Antibody Fv replacements against a KTSC domain protein

The target was a small KTSC domain-containing protein from Bacteroidota, possibly just one domain of it. The binding site lay mostly on its strands, taking in a short helical stretch and some loop residues.

Target sequence: MPSSVVLRINYHLELKALTVTFISGEIYLYENVPEKIYKEFKASVSKGNYLNRKIKKCYRAKKVL

Starting Fv: VH: QVQLQQSGPELVRPGVSVKISCKGSGYDFGDHLLHWVKQSHAESLEWIGVINAQSSKKNYNQKFKDKATMTVDISSSTAYLELARLTSEDSAIYYCARDKQLLLFFDYWGQGTLVTVSS VL: DIVMTQTPKFLLVSAGDKVTITCKASQSDEFGHTWYQQKPGQSPKLLIYYASIRFAGVPDRFTGSGYGTDFTFTISTVQAEDLAVYFCQQGYGRHNTFGGGTKVEIK

The predicted pose of the binder on its target:
Amino acid sequence: MPSSVVLRINYHLELKALTVTFISGEIYLYENVPEKIYKEFKASVSKGNYLNRKIKKCYRAKKVL
Amino acid sequence: QVQLQQSGPELVRPGVSVKISCKGSGYDFGDHLLHWVKQSHAESLEWIGVINAQSSKKNYNQKFKDKATMTVDISSSTAYLELARLTSEDSAIYYCARDKQLLLFFDYWGQGTLVTVSS
Amino acid sequence: DIVMTQTPKFLLVSAGDKVTITCKASQSDEFGHTWYQQKPGQSPKLLIYYASIRFAGVPDRFTGSGYGTDFTFTISTVQAEDLAVYFCQQGYGRHNTFGGGTKVEIK
């Protein structure tokens, strides 16, 4: 439960890659994420809710750490 | 100024362990990943693993899983690499390197720590 | 695991020559392709990241390109201070792999 809390969001425009760091220290990279989605995610009130509803369902993830 | 300062050279006998350090300064140590890299000779770089300085979450190259132990003391902004049961094949220069989480590449490297294992 | 094949292993060139180094990955990873320079007695230094982006302060003569599994690093007009070993790297995630290195010497 607490380990899934989003700590940090980074976006790599050239690669369209979104990196999400959780409070657990896990880091996931989401592929082919449009900048528009990153900006909406960054501006969202609940990062966890947005991640689950909009990002996990639409974009492939790779575990970085 | 970002700086990674590593501990000095080690000359050790086979079978013992060595622990080398990497102190970060000039940046928020907990906000970045730290990697360790082995250089056995001029044309050989091998990735050992990565540690999240804030959480101590880590991942090892499987080749080094039973050889290397990475730890962090966040209060002193210092990372450690311990190498166990040393053999002559462990003689190398060991680097720490910063992975800026935003960019996913190694932008700053420590000066390297020479480990020499002699019989 | 991904194998990085870097060629050539050695180049002896004159100042002013063009240097071309290639790296071939056994699998496409799409992210994190990087070039480092290591001068004698020094630590590696970042030159190129994301296949083609020069790091801050890196001269224009250093360029990178490539996509998929094939990546190229070029020094357009080599200078004496470019004597070094050059390494490619692929890694963004759980695994990082370096190429075998290319030693560039200037006669």

HC and LC denote the binder's heavy and light chains, each numbered sequentially. Every structure and binding outcome here came from computation, not experiment.

The first mutant had phenylalanine in place of HC Leu33, proline in place of HC Val50 and arginine in place of LC Gly93. Leu33 had packed against target Ile27, while Val50 and Gly93 grazed target Leu65 and Val64, respectively. Affinity was estimated to be lower than that of the starting design. No reliable pose emerged, leaving the cause unresolved.

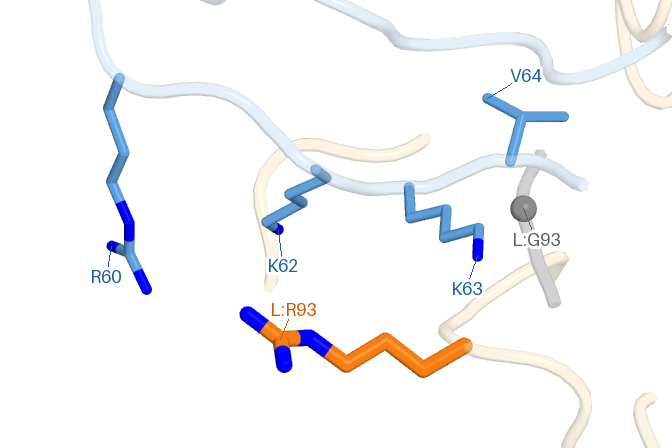
Arginine in place of LC Gly93, overlaid on the earlier pose near target Lys62, Lys63 and Val64, with old side chains gray, new ones orange and target residues blue. Throughout, dashed lines are the polar contacts of just the one model drawn; the discussion ignores those that don't recur across predictions.

Next came leucine in place of LC Phe31, which had rested on target Leu15, Ala17, Leu29 and Glu31, and tyrosine in place of LC Gly32, which had no steady partner. The modelled association seemed to improve, and this became the running best. Leu31 made no lasting contact, but Tyr32 hydrogen-bonded to target Glu31 and lay against target Lys62, whose salt bridge passed from LC Asp29 to LC Glu30. A ring with a hydroxyl plausibly suited this charged edge, though the replacements were not separated.

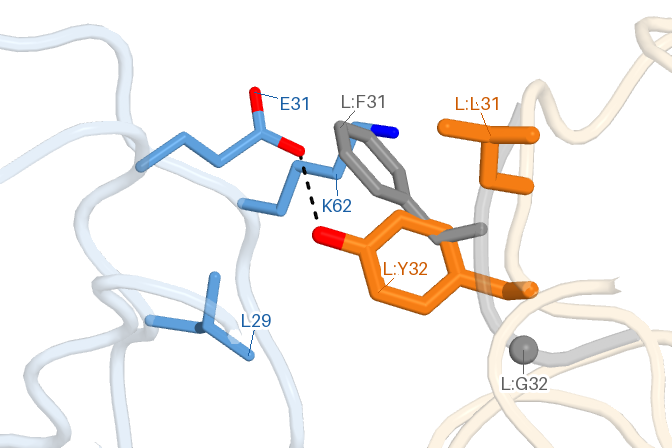
Leucine and tyrosine in place of LC Phe31 and Gly32, with the old binder overlaid on the new pose, near target Leu29, Glu31 and Lys62.

Another mutant put leucine in place of LC Glu30, valine in place of LC Ile53 and phenylalanine in place of LC Arg94. Glu30 had salt-bridged target Arg60 and Lys62, Ile53 had touched target Leu15, and Arg94 had lain along target Lys63 and Val64. It was predicted to underperform the running best badly, and could not be placed with confidence. Losing the salt bridges may have contributed.

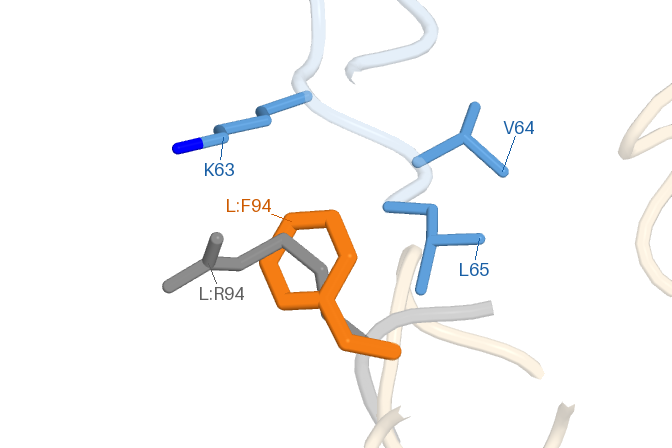
Phenylalanine in place of LC Arg94, overlaid on the earlier pose near target Lys63, Val64 and Leu65.

Glutamate in place of HC Asp31 was then combined with leucine in place of HC Lys100 and threonine in place of LC Gly93. Asp31 had salt-bridged target Arg8, Lys100 had no steady contact, and Gly93 had brushed target Val64. There was reason to expect stronger binding, so all three were carried forward. HC Glu31 packed on Arg8 without the bridge in this model, and the other new residues had no steady partner. LC Tyr92 gained a backbone hydrogen bond to target Lys62, but LC Glu30 lost its bridge there and LC Arg94 left target Val64. The contacts did not clearly explain the gain.

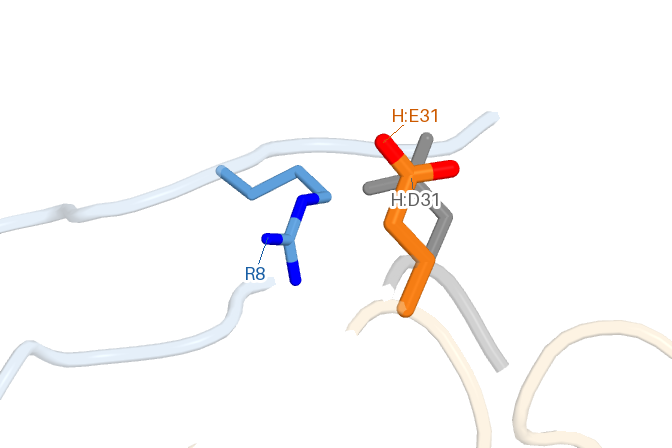
Glutamate in place of HC Asp31, beside target Arg8.

The next mutant had glutamine in place of LC Tyr32, asparagine in place of LC Ile53 and glutamate in place of LC Tyr92. Both tyrosines had packed on target Lys62, and Ile53 on target Glu14 and Leu15. Estimated affinity fell far below that of the running best, with no dependable pose. These polar side chains probably offered too little packing surface.

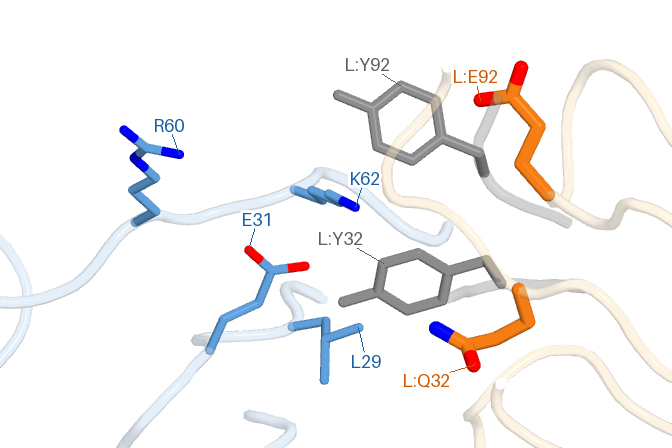
Glutamine and glutamate in place of LC Tyr32 and Tyr92, near target Glu31, Arg60 and Lys62.

Methionine in place of both HC Lys58 and HC Leu104 came with isoleucine in place of LC Tyr50. The old residues had touched target Leu65 (barely), Val64 and Leu15, respectively. The predicted association deteriorated. Each replacement kept its partner, but LC Tyr32 shifted from target Lys62 toward Leu15 and Leu29, and HC Glu31 left target Arg8, suggesting a less favorable seating.

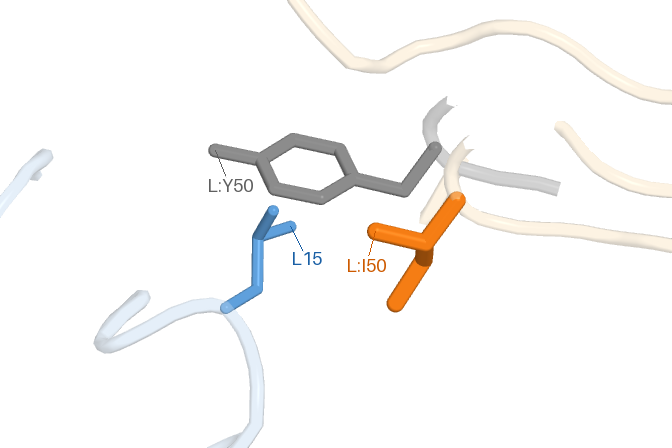
Isoleucine in place of LC Tyr50, beside target Leu15.

Glutamate in place of HC Leu33, the partner of target Ile27, was assessed alone. The binder fell far short of the running best in the prediction, and its position was uncertain. A charge against that hydrophobic side chain would likely shed water without compensation.

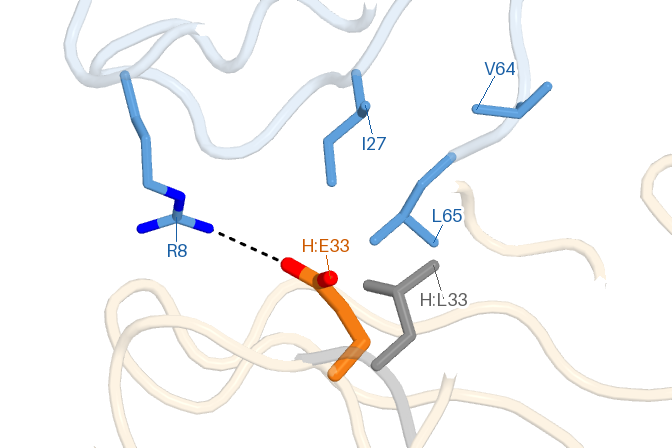
Glutamate in place of HC Leu33, near target Ile27, Val64 and Leu65.

Serine in place of HC Leu33 was paired with glutamate in place of LC Tyr92, changing residues that had packed on target Ile27 and Lys62. Binding was expected to be much weaker. Ser33 only skimmed target Ile27 and Leu65, and Glu92 found no steady partner despite the lysine. Lost packing at either position could have been responsible.

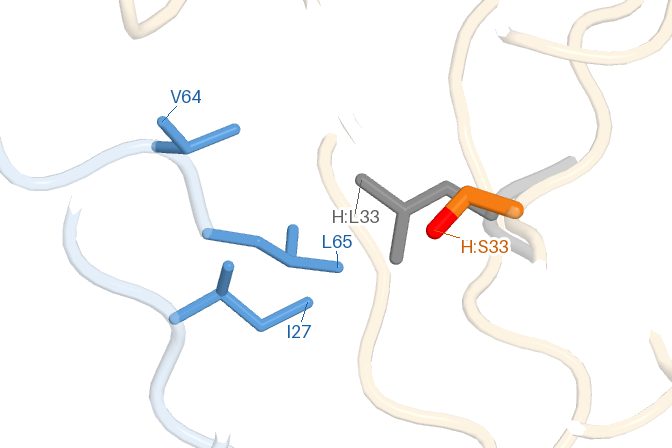
Serine in place of HC Leu33, near target Ile27, Val64 and Leu65.

Then came glycine in place of HC Asn52, which had hydrogen-bonded to the backbone of target Gly25. Estimated affinity was higher, making this the running best. Gly52 merely grazed target Leu65, so no new contact explained it. Removing the side chain may have relieved crowding or freed the loop.

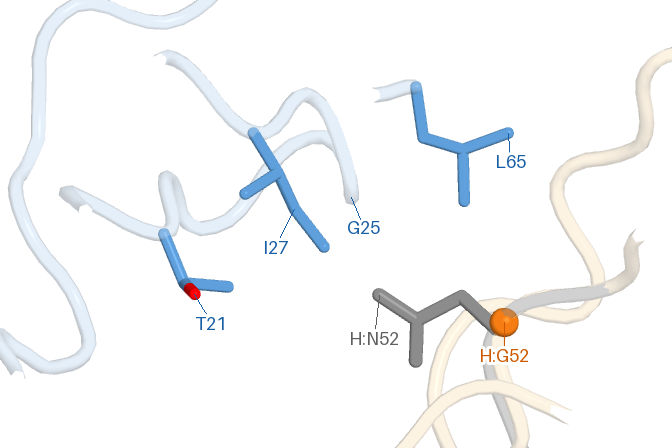
Glycine in place of HC Asn52, near target Gly25, Ile27 and Leu65.

The following mutant had glutamate in place of HC Gln54, which lacked a steady contact, and lysine in place of HC Leu102, which had packed on target Thr19 and Ile27. The modelled association seemed to worsen. Glu54 salt-bridged target Arg8, and Lys102 kept the packing while hydrogen-bonding to target Thr21. Partly burying the lysine may have cost more than these bonds returned.

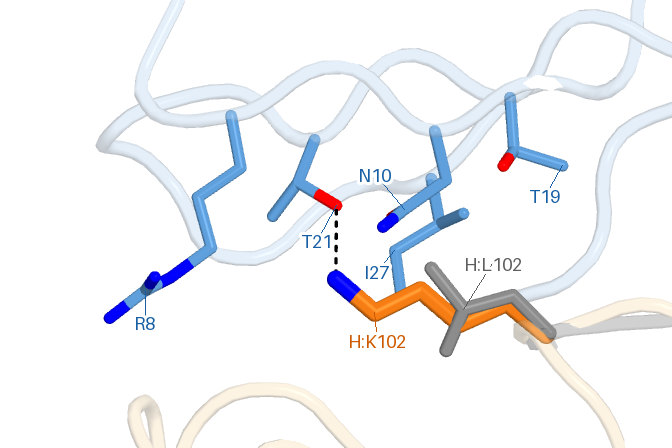
Lysine in place of HC Leu102, near target Thr19, Thr21 and Ile27.

Glutamate in place of the unengaged HC Gln54 was also assessed alone. It was predicted to perform like the running best and was not kept. The bridge to target Arg8 formed again, perhaps too exposed to add much. This pointed to the lysine as the preceding mutant's liability.

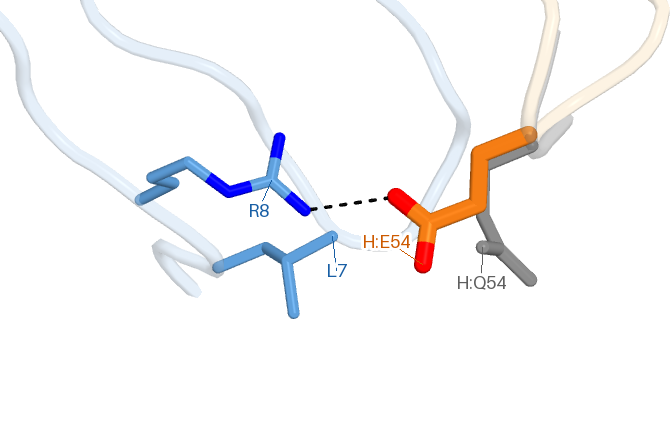
Glutamate in place of HC Gln54, near target Leu7 and Arg8.

Tyrosine in place of LC Ile53 changed a residue resting on target Glu14 and Leu15. Binding was expected to be neither stronger nor weaker. The ring kept both partners, suggesting that either side chain could cover this helical patch.

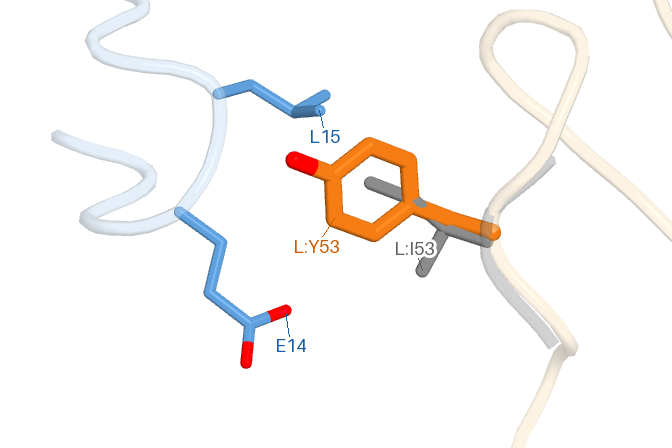
Tyrosine in place of LC Ile53, beside target Glu14 and Leu15.

Arginine in place of HC Lys58 altered a glancing contact with target Leu65. Estimated affinity stayed close to that of the running best. Arginine was just as peripheral and preserved the charge, which probably explained it.

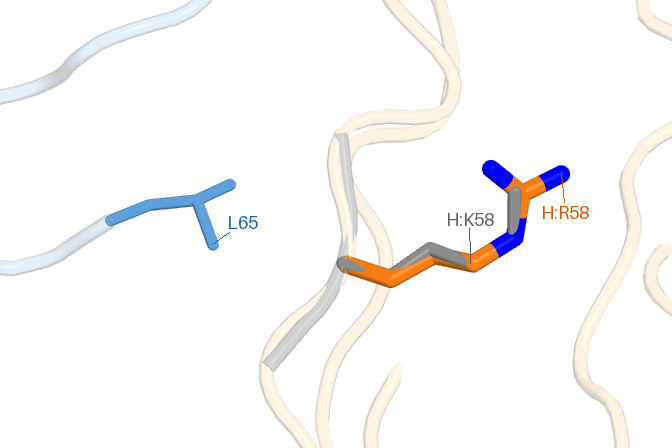
Arginine in place of HC Lys58, near target Leu65.

Next was leucine in place of LC Arg94, which had packed against the like-charged target Lys63. The predicted association held. Leu94 just reached target Val64, which HC Leu104 no longer touched. Relief of repulsion may have been offset by lost packing.

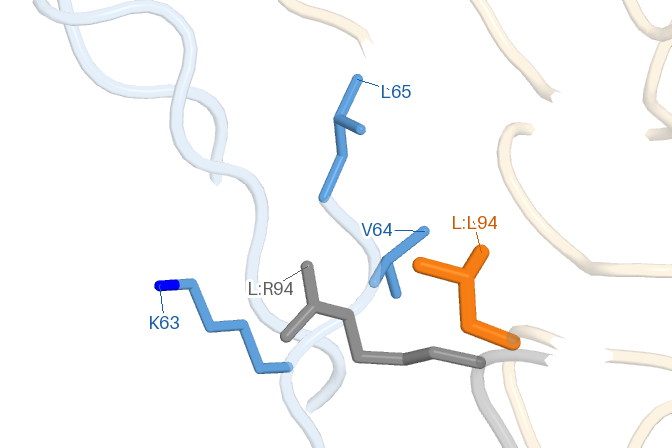
Leucine in place of LC Arg94, near target Lys63 and Val64.

Alanine in place of HC Leu102 shortened the side chain lying on target Thr19 and Ile27. In the model it performed like the running best. Ala102 still met Ile27, while HC Gln101 and Gln54 gained hydrogen bonds to target Asn10 and Arg8, possibly making up for the lost bulk.

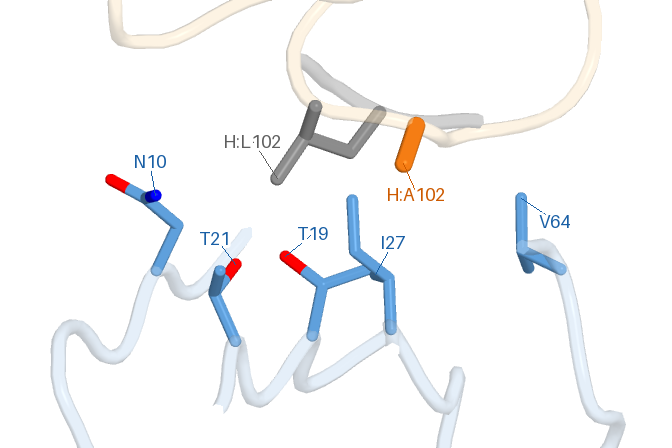
Alanine in place of HC Leu102, near target Asn10, Thr19 and Ile27.

Valine in place of HC Ser55, which had grazed target Gly25, was joined by tyrosine in place of LC Ile53, the partner of target Glu14 and Leu15. There was reason to expect little change in binding. Val55 packed on target Ser24 and Gly25, and Tyr53 kept the old contacts. HC Lys57 and Leu102 lost target Glu26 and Ile27, however, so packing was apparently just redistributed.

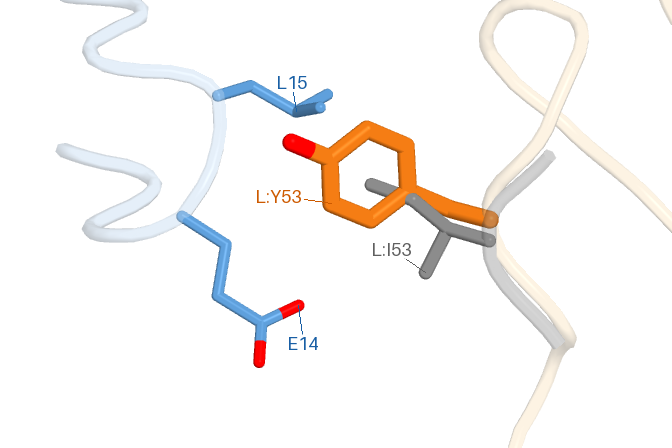
Tyrosine in place of LC Ile53, shown against target Glu14 and Leu15.

A further mutant combined glutamate in place of HC Gln54, lysine in place of HC Leu102 and leucine in place of LC Arg94. Gln54 had no steady partner, Leu102 had touched target Thr19 and Ile27, and Arg94 target Lys63. Its estimated affinity was close to that of the running best. Glu54 bridged target Arg8, Lys102 hydrogen-bonded to target Thr21 but sat near Arg8's like charge, and Leu94 brushed target Val64. Any penalty from the lysine thus seemed to depend on context.

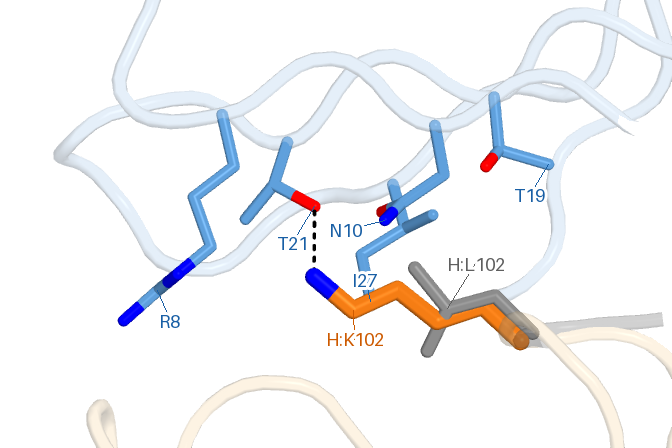
Lysine in place of HC Leu102, near target Arg8, Thr21 and Ile27.

The best design overall was the mutant that introduced HC Gly52. It also carried HC Glu31 and Leu100, and LC Leu31, Tyr32 and Thr93. It was predicted to bind far better than the start, with moderate confidence in the interface, and in this model HC Glu31 did salt-bridge target Arg8.

Final Fv: VH: QVQLQQSGPELVRPGVSVKISCKGSGYDFGEHLLHWVKQSHAESLEWIGVIGAQSSKKNYNQKFKDKATMTVDISSSTAYLELARLTSEDSAIYYCARDLQLLLFFDYWGQGTLVTVSS VL: DIVMTQTPKFLLVSAGDKVTITCKASQSDELYHTWYQQKPGQSPKLLIYYASIRFAGVPDRFTGSGYGTDFTFTISTVQAEDLAVYFCQQGYTRHNTFGGGTKVEIK

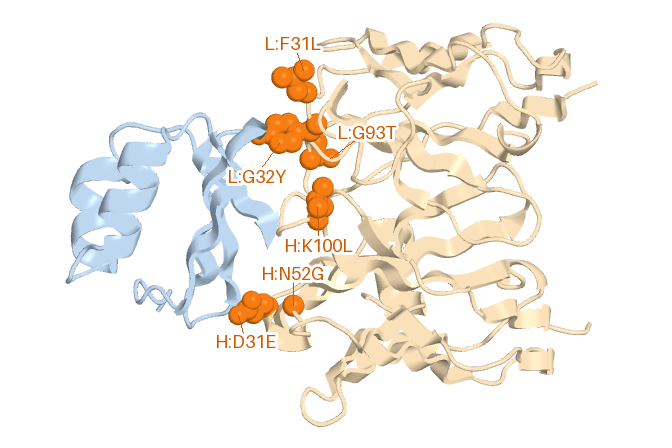
The final complex, with the target pale blue, the binder pale orange and side chains differing from the start as orange spheres.

The predictions favored a hydrophobic center with aromatic and acidic residues around it. The clearest preference was for leucine at HC 33, against target Ile27: glutamate there was very costly, and the mutants containing serine or phenylalanine also lost ground. Nearby, HC 52 did better as glycine, and HC Leu103 and Leu104 covered target Leu29 and Val64. Tyrosines at LC 32 and 92 against target Lys62 appeared worth keeping, as did acids at HC 31 and LC 30 facing target Arg8 and Arg60, although these were only ever changed in combination. LC 53 accepted isoleucine or tyrosine, HC 102 leucine or alanine, and LC 94 arginine or leucine. The models argued against trading packing side chains for small polar or acidic ones, and against counting on an extra salt bridge at the rim.